# Editing a nanobody against the thioredoxin domain of ERp44

The starting design is a nanobody (VHH) that lays its CDR3 loop and part of its framework against the thioredoxin domain of bovine endoplasmic reticulum resident protein 44 (ERp44). All structures and outcomes here are computed, and no binding was measured.

Target sequence: EIISLDTENIDDILNNADVALVNFYADWCRFSQMLHPIFEEASNVIKEEYPNANQVVFARVDCDQHSDIAQRYRISKYPTLKLFRNGMMMKREYRGQRSVKALADYIRQ

Starting binder sequence: QVQLVESGGGLVQAGGSLRLSCAASGRISRIIAMGWFRQAPGKEREFVAVVRWSDGRADYAHSVKGRFTISRDNAKNTVYLQMNSLKPEDTAVYYCAVYADANDDVSERYWGQGTQVTVSS

Computed backbone of the complex, before any changes:
Amino acid sequence: EIISLDTENIDDILNNADVALVNFYADWCRFSQMLHPIFEEASNVIKEEYPNANQVVFARVDCDQHSDIAQRYRISKYPTLKLFRNGMMMKREYRGQRSVKALADYIRQ
Amino acid sequence: QVQLVESGGGLVQAGGSLRLSCAASGRISRIIAMGWFRQAPGKEREFVAVVRWSDGRADYAHSVKGRFTISRDNAKNTVYLQMNSLKPEDTAVYYCAVYADANDDVSERYWGQGTQVTVSS
């Protein structure tokens, strides 16, 4: 299941997850729309392998609804996938293929 | 470099109307959408309206549906926001946004400097 982040829950969710992959998106963007089902399926695959609720989290941020969150993390391109480990955002965004296998392999690293 | 110039803001009585304009210029590859956000004092910036550049399909925040109309002029790279039946809660700085392709698999969003709209009761 994918968690929708807002200003009230984002810090708690990210700080309590061992790993979180966050999809910063804007729905008018075709590339964000194409990513949505792939991201969902990758979350389903990983949940079966890592069933602890806090172990791996797939999350999303609607950057039109939460433009201040987008500014906080300096997101200006859509979609942008960012990995968080123990609450710390990795400096490089995910730049691999946008496929279920590639996203799942990225998490298994 | 992309530049956005907003105009049309000002002071208006409740129930009145204003029309905002925003022209995009500079090195813009391909505009995908243009839209409007607003930020009232002490609140977070919120979505108001967006128009898709290719076909003119518009989407609106629930709070403005029926009162605001977004439109575009593709030839001038300009978006407009017609604001009717204005309420004091519409008071905010209104920001223009443009979304343009970055060629591969992302789009970028650029912001204008904002124009003040004040609706007095």

Residues are numbered sequentially along each chain, without an antibody numbering scheme.

In the binder's CDR3, Ser107 and Arg109 form main-chain hydrogen bonds with target Tyr78 and Ser76, respectively. Binder Arg109 and Asp105 make salt bridges to target Asp64 and Arg98, while binder Ile32, Tyr99 and Ser107 gather around target Trp28. From the binder's framework, Phe37, Glu44 and Arg45 meet the patch formed by target Asp64, Ser67 and Asp68.

Each candidate edits the template, meaning the best design so far, and is compared with it.

## Candidate 1

Problem: What happens when Tyr99→Phe and Val106→Ile are made together in CDR3?

Solution: The pair is predicted to be severely damaging. In the template, Tyr99 rests against target Trp28 and hydrogen bonds to target Asp64, while Val106 lies against target Lys77 and Tyr78. Phenylalanine lacks the hydroxyl for that bond, and isoleucine adds bulk. The candidate cannot be placed reliably on the target, however, and neither edit can be blamed alone. The template stays.

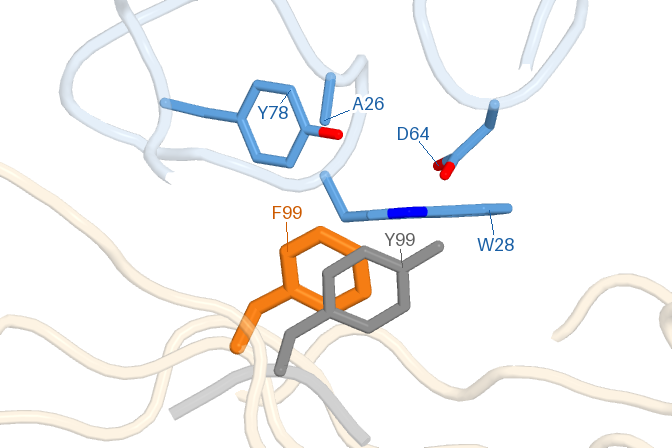
Tyr99→Phe near target Trp28, Asp64 and Tyr78, with the old side chain in gray, the new one in orange and target residues in blue. Here and below, any dashes link polar atoms that lie close in one sampled model; a bond that most other predictions lack is treated as absent in the text.

## Candidate 2

Problem: How does the single CDR3 edit Val106→Thr fare?

Solution: It is predicted to be advantageous. Threonine keeps valine's contact with target Tyr78 but gives up the one with target Lys77, and binder Tyr99 gains contacts with target Ala26 and Tyr78. A similarly shaped side chain bearing a hydroxyl may suit this partly polar surface better. Thr106 enters the template.

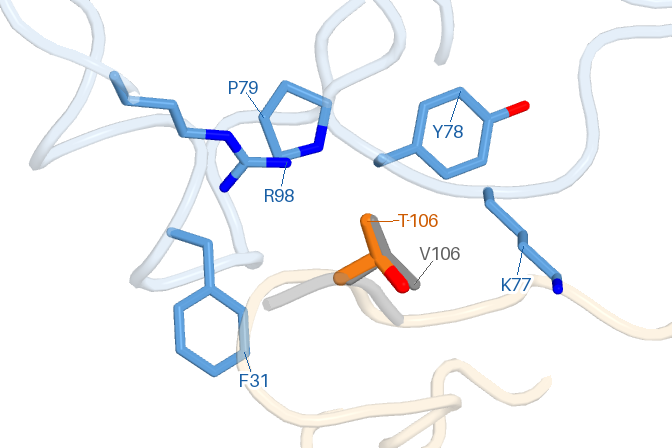
Val106→Thr with target Phe31, Lys77, Tyr78, Pro79 and Arg98.

## Candidate 3

Problem: What is the effect of Ile32→Glu in CDR1?

Solution: This edit is predicted to be advantageous. Isoleucine only grazes target Trp28 and Arg30 in the template. Glutamate lies against the tryptophan and forms a salt bridge with the arginine, which plausibly explains the gain. Elsewhere, binder Asp104 gains a salt bridge to target Lys77, while binder Asp105 loses its bridge to target Arg98. Glu32 is carried forward.

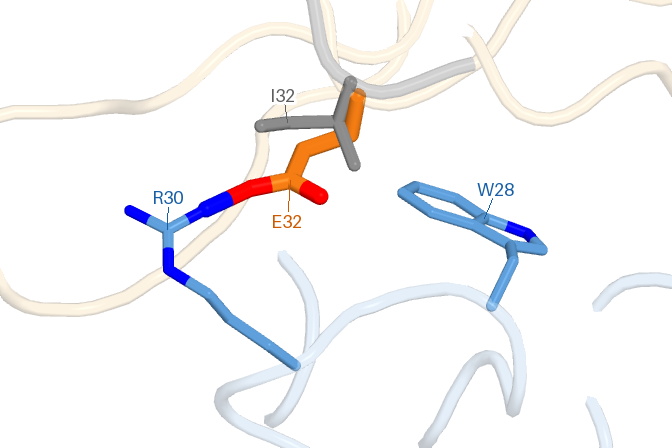
Ile32→Glu beside target Trp28 and Arg30.

## Candidate 4

Problem: What follows from combining Ser29→Gly in CDR1 with Ser107→Val in CDR3?

Solution: Together they are predicted to be damaging. Binder position 29 has no consistent target contact with either residue. Val107 keeps serine's contact with target Trp28 and its main-chain bond to target Tyr78, and also reaches target Cys29 and Phe31. Other contacts shift, with binder Phe37 leaving target Asp64. These changes do not clearly explain the loss, although glycine might loosen CDR1. The pair is not adopted.

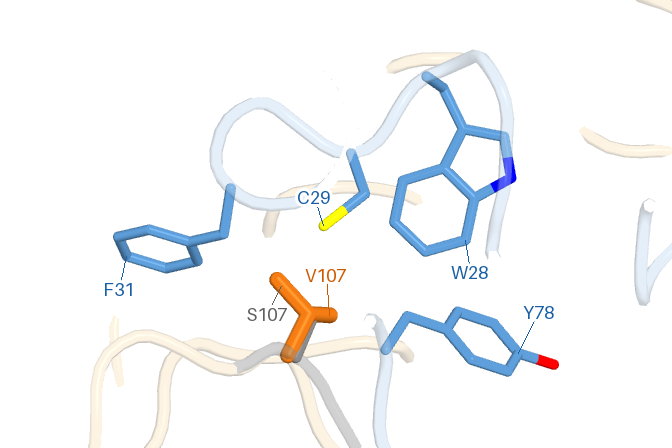
Ser107→Val among target Trp28, Cys29, Phe31 and Tyr78.

## Candidate 5

Problem: How does the design respond to Arg52→Lys in CDR2 plus Arg109→Lys in CDR3?

Solution: The predicted effect is damaging. Lys52 sits more firmly against target Trp28 than arginine does. Lys109 retains the salt bridge to target Asp64 and the main-chain bond to target Ser76, but loses hydrogen bonds to target Tyr78 and the backbone of target Cys63. Lysine cannot reproduce arginine's broad spread of hydrogen bond donors, a possible cause, though the two edits are not separated. Both arginines stay.

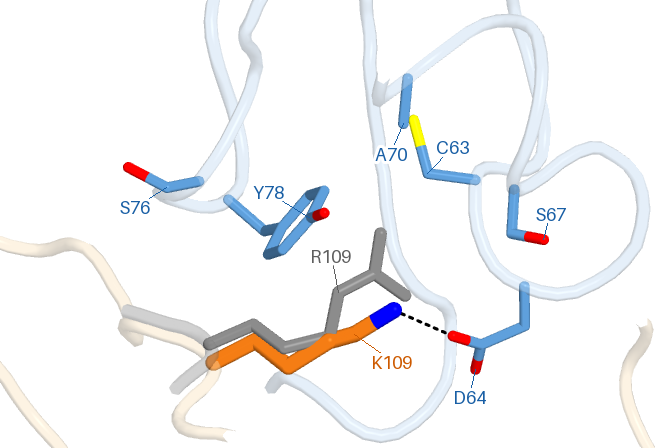
Arg109→Lys with target Cys63, Asp64, Ser76 and Tyr78.

## Candidate 6

Problem: What do Tyr99→Ser and Ser107→Val do together in CDR3?

Solution: They are predicted to be strongly advantageous. Ser99 still touches target Trp28, but gives up tyrosine's contact with target Tyr78 and hydrogen bond to target Asp64. Val107 again adds nonpolar contact with target Cys29 and Phe31. In the framework, binder Arg45 gains contact with target Gln71, and the close approach of like charges between binder Glu44 and target Asp68 disappears.

Shrinking position 99 may let the loop settle around the valine, but this comparison cannot divide the credit. Both edits join the template.

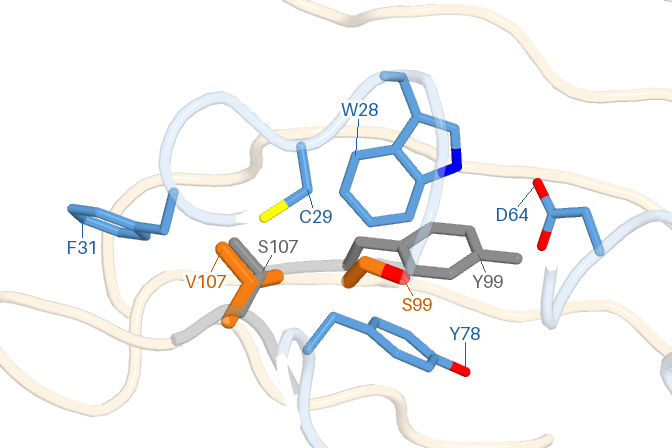
Tyr99→Ser and Ser107→Val with target Trp28, Cys29, Phe31, Asp64 and Tyr78.

## Candidate 7

Problem: What comes of Ser99→Trp in CDR3?

Solution: Tryptophan here is predicted to be damaging. It keeps the contact with target Trp28 and adds one with target Tyr78. However, binder Phe37 and Glu44 lose their contacts with target Asp64 and Asp68, and framework hydrogen bonds rearrange. The large ring may shift how the whole nanobody sits. Ser99 remains.

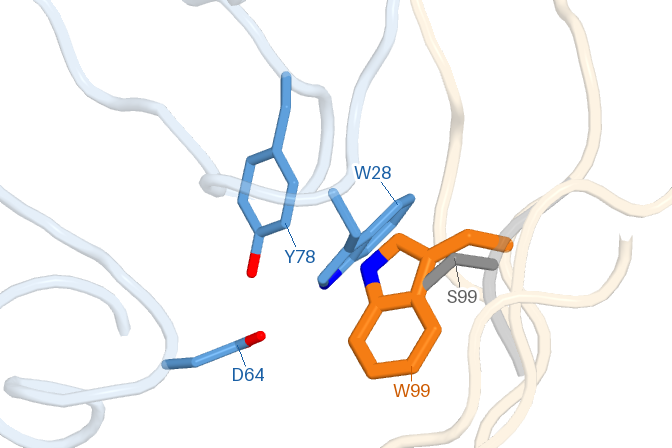
Ser99→Trp near target Trp28, Asp64 and Tyr78.

## Candidate 8

Problem: How does Asp104→Gly in CDR3 compare with the template?

Solution: The edit is predicted to be tolerated, with essentially no change. Aspartate and glycine both merely brush target Phe31. The earlier salt bridge to target Lys77 is already absent from this template, so there seems little to lose. The template keeps Asp104.

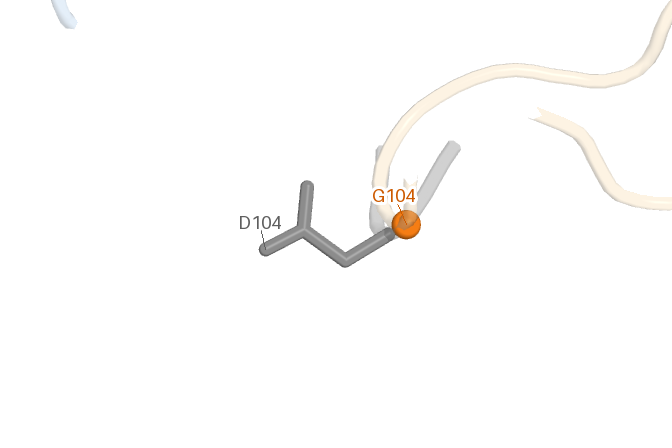
Asp104→Gly, with no target residue close enough to be drawn.

## Candidate 9

Problem: What does Thr106→Asp do in CDR3?

Solution: It is predicted to be highly damaging. Threonine makes only light contact with target Phe31, Tyr78, Pro79, Arg95 and Arg98. Aspartate is similarly loose, skimming target Lys77 in place of Arg95, so the contacts do not explain the loss. One possibility is the cost of partly removing a charge from water without forming a salt bridge. Thr106 is retained.

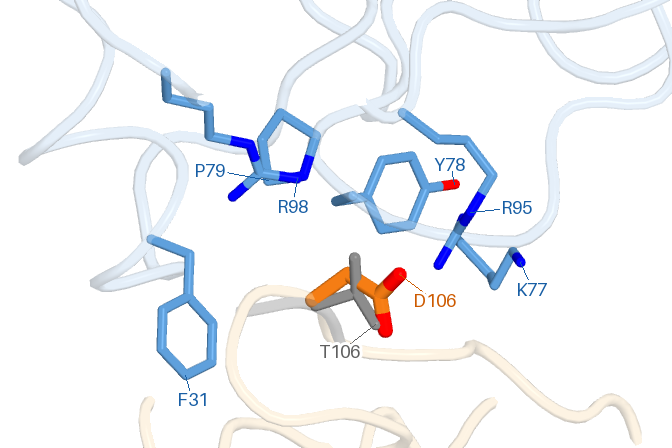
Thr106→Asp amid target Phe31, Lys77, Tyr78, Pro79, Arg95 and Arg98.

## Candidate 10

Problem: What is the result of Asp105→Tyr in CDR3?

Solution: The prediction is neutral. Tyrosine gives up aspartate's salt bridges to target Arg95 and Arg98, but still lies against the latter and hydrogen bonds to it through the binder backbone. Binder Thr106 also gains contact with target Lys77. These contacts may offset the lost charge pairing. The template is unchanged.

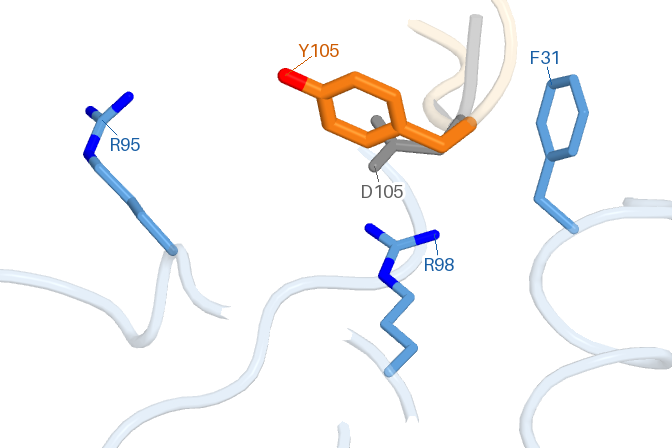
Asp105→Tyr beside target Phe31, Arg95 and Arg98.

## Candidate 11

Problem: How does Glu108→Gln in CDR3 turn out?

Solution: Glutamine is predicted to be tolerated, without a net gain. It preserves glutamate's contact with target Lys77 and adds hydrogen bonds to target Ser76, consistent with an amide's ability to donate as well as accept. Meanwhile, binder Asp105 loses its salt bridge to target Arg98 and binder Asp104 gains one to target Lys77, so the changes may cancel. Glu108 stays.

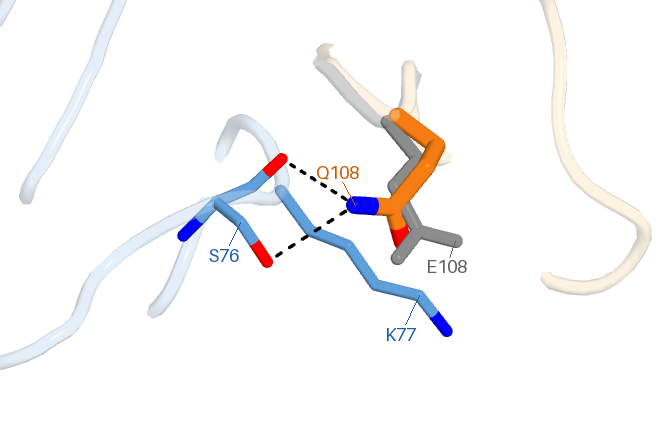
Glu108→Gln next to target Ser76 and Lys77.

## Candidate 12

Problem: What happens with the CDR3 pair Asp105→Trp and Thr106→Val?

Solution: This combination is predicted to be neutral. Like tyrosine, Trp105 loses the salt bridges but keeps the backbone hydrogen bond and side-chain contact with target Arg98. Val106, like threonine, only skims the surface around target Tyr78 and Pro79. Neither edit is carried forward.

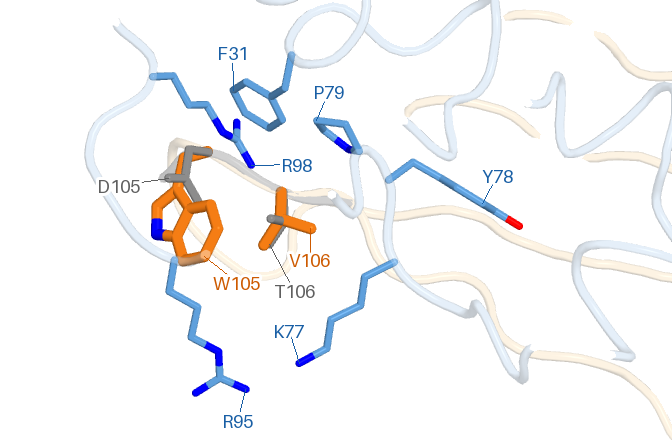
Asp105→Trp and Thr106→Val with target Phe31, Lys77, Tyr78, Pro79, Arg95 and Arg98.

## Candidate 13

Problem: How does the design respond to Glu32→Trp in CDR1?

Solution: A severely damaging effect is predicted. Glu32 rests on target Trp28 and pairs with target Arg30, whereas the candidate has no dependable placement from which to read contacts. Lost charge pairing, added bulk or both could be responsible. Glu32 remains in the template.

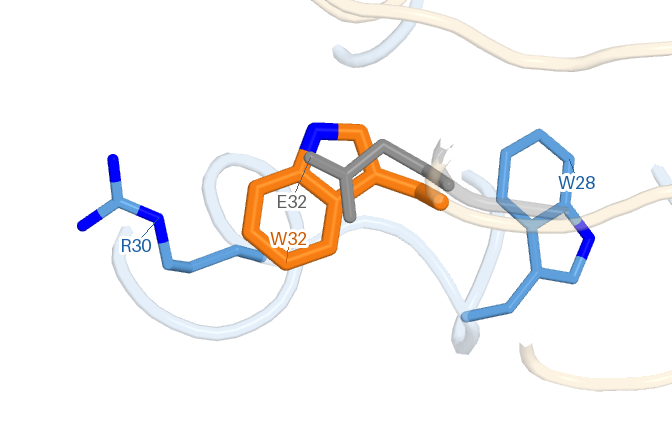
Glu32→Trp beside target Trp28 and Arg30.

## Candidate 14

Problem: What is the effect of Asp101→Glu with Thr106→Val, both in CDR3?

Solution: The two are predicted to be tolerated, leaving the design about level. Glu101 preserves aspartate's salt bridge to target Arg30, and its longer side chain reaches target Phe31. Val106 sits more closely against target Lys77 and Tyr78 than threonine does. The extra contact brings no evident benefit, and the template stands.

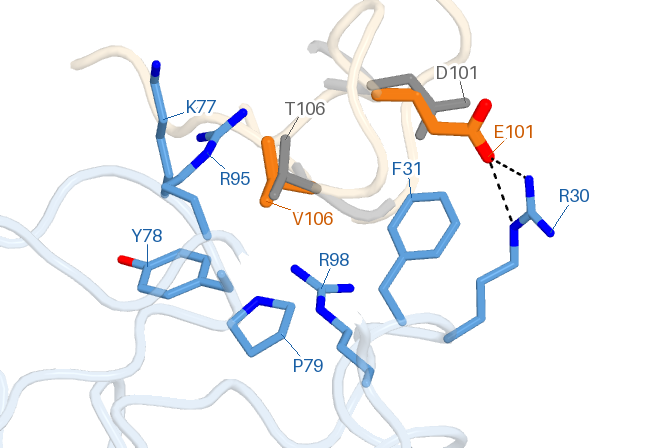
Asp101→Glu and Thr106→Val near target Arg30, Phe31, Lys77 and Tyr78.

## Candidate 15

Problem: What follows from Val107→Ser alone in CDR3?

Solution: This reversal is predicted to be damaging. Serine keeps the contact with target Trp28 and the main-chain bond to target Tyr78, but no longer reaches target Cys29 or Phe31. Binder Asp105 also loses its salt bridge to target Arg98. This single edit shows that valine contributes in the current template, probably by filling that nonpolar patch. Val107 is kept.

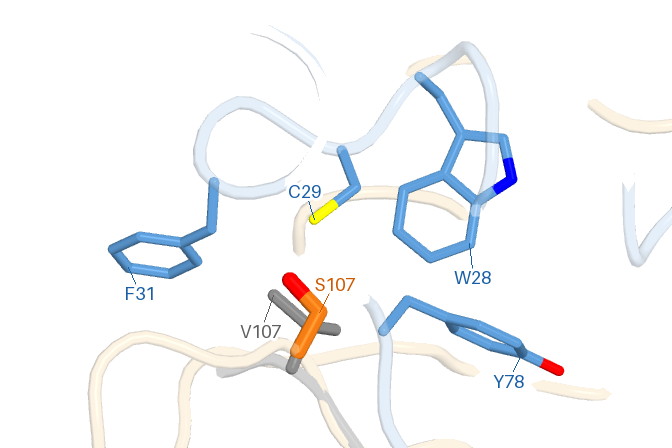
Val107→Ser among target Trp28, Cys29, Phe31 and Tyr78.

## Candidate 16

Problem: How does Asp105→Phe in CDR3 fare?

Solution: Phenylalanine is predicted to be very damaging. Aspartate pairs with target Arg95 and Arg98, while the candidate's position on the target is too uncertain to assign contacts. Neither lost charge nor ring size is a sufficient explanation, since tyrosine is tolerated here, as is tryptophan alongside Val106. The cause is unresolved, and Asp105 stays.

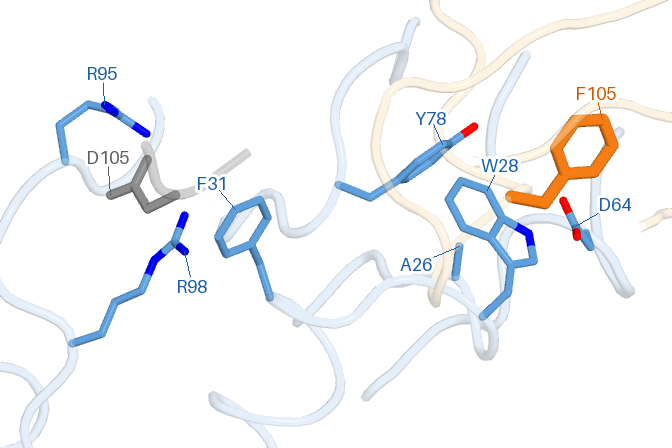
Asp105→Phe laid onto the template's pose, with target Trp28, Phe31, Tyr78, Arg95 and Arg98 among the residues drawn.

## Candidate 17

Problem: What does Asp101→Ser do in CDR3?

Solution: It is predicted to be tolerated, with no appreciable change. Aspartate's salt bridge to target Arg30 gives way to a glancing contact. That bridge may be dispensable because binder Glu32 pairs with the same arginine. The template keeps Asp101.

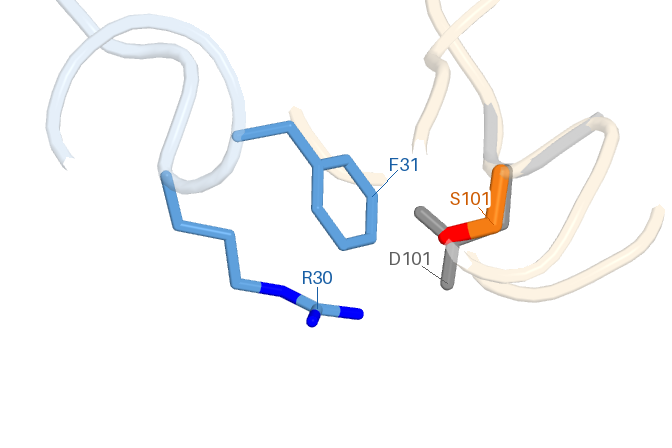
Asp101→Ser near target Arg30 and Phe31.

## The resulting design

The best design is candidate 6, which carries Ile32→Glu, Tyr99→Ser, Val106→Thr and Ser107→Val. Together these edits are predicted to be strongly advantageous over the start, and the interface is modelled with confidence.

Final binder sequence: QVQLVESGGGLVQAGGSLRLSCAASGRISRIEAMGWFRQAPGKEREFVAVVRWSDGRADYAHSVKGRFTISRDNAKNTVYLQMNSLKPEDTAVYYCAVSADANDDTVERYWGQGTQVTVSS

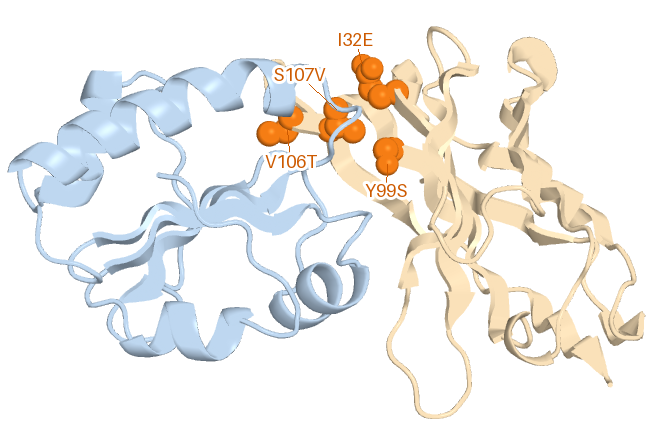
The whole final complex, with the target in pale blue, the binder in pale orange and side chains that differ from the start as orange spheres.

## What this target wants from a binder

Around target Trp28 to Phe31, the predictions favor a mix of charge pairing and compact nonpolar contact. Glutamate at binder position 32 meets target Trp28 and Arg30, while valine at binder position 107 covers target Trp28, Cys29 and Phe31. The valine's benefit is seen with a small serine at binder position 99.

Along target Ser76 to Tyr78, the favored design holds CDR3 through main-chain hydrogen bonds from positions 107 and 109, with binder Arg109 also pairing with target Asp64. Binder position 106 suits a small, uncharged side chain: threonine improves on valine at first, though valine is tolerated in later combinations. Binder Phe37, Glu44, Arg45 and Phe47 supply framework contacts but are untested by edits. Binder positions 101, 104, 105 and 108 accept some substitutions without gain, so an extra contact or salt bridge does not guarantee a better design.

In the binder, the predictions disfavor tryptophan at 32 or 99, phenylalanine at 105, aspartate at 106 and a return to serine at 107. They also disfavor three pairs whose individual effects remain unseparated: Phe99 with Ile106, Gly29 with Val107, and Lys52 with Lys109.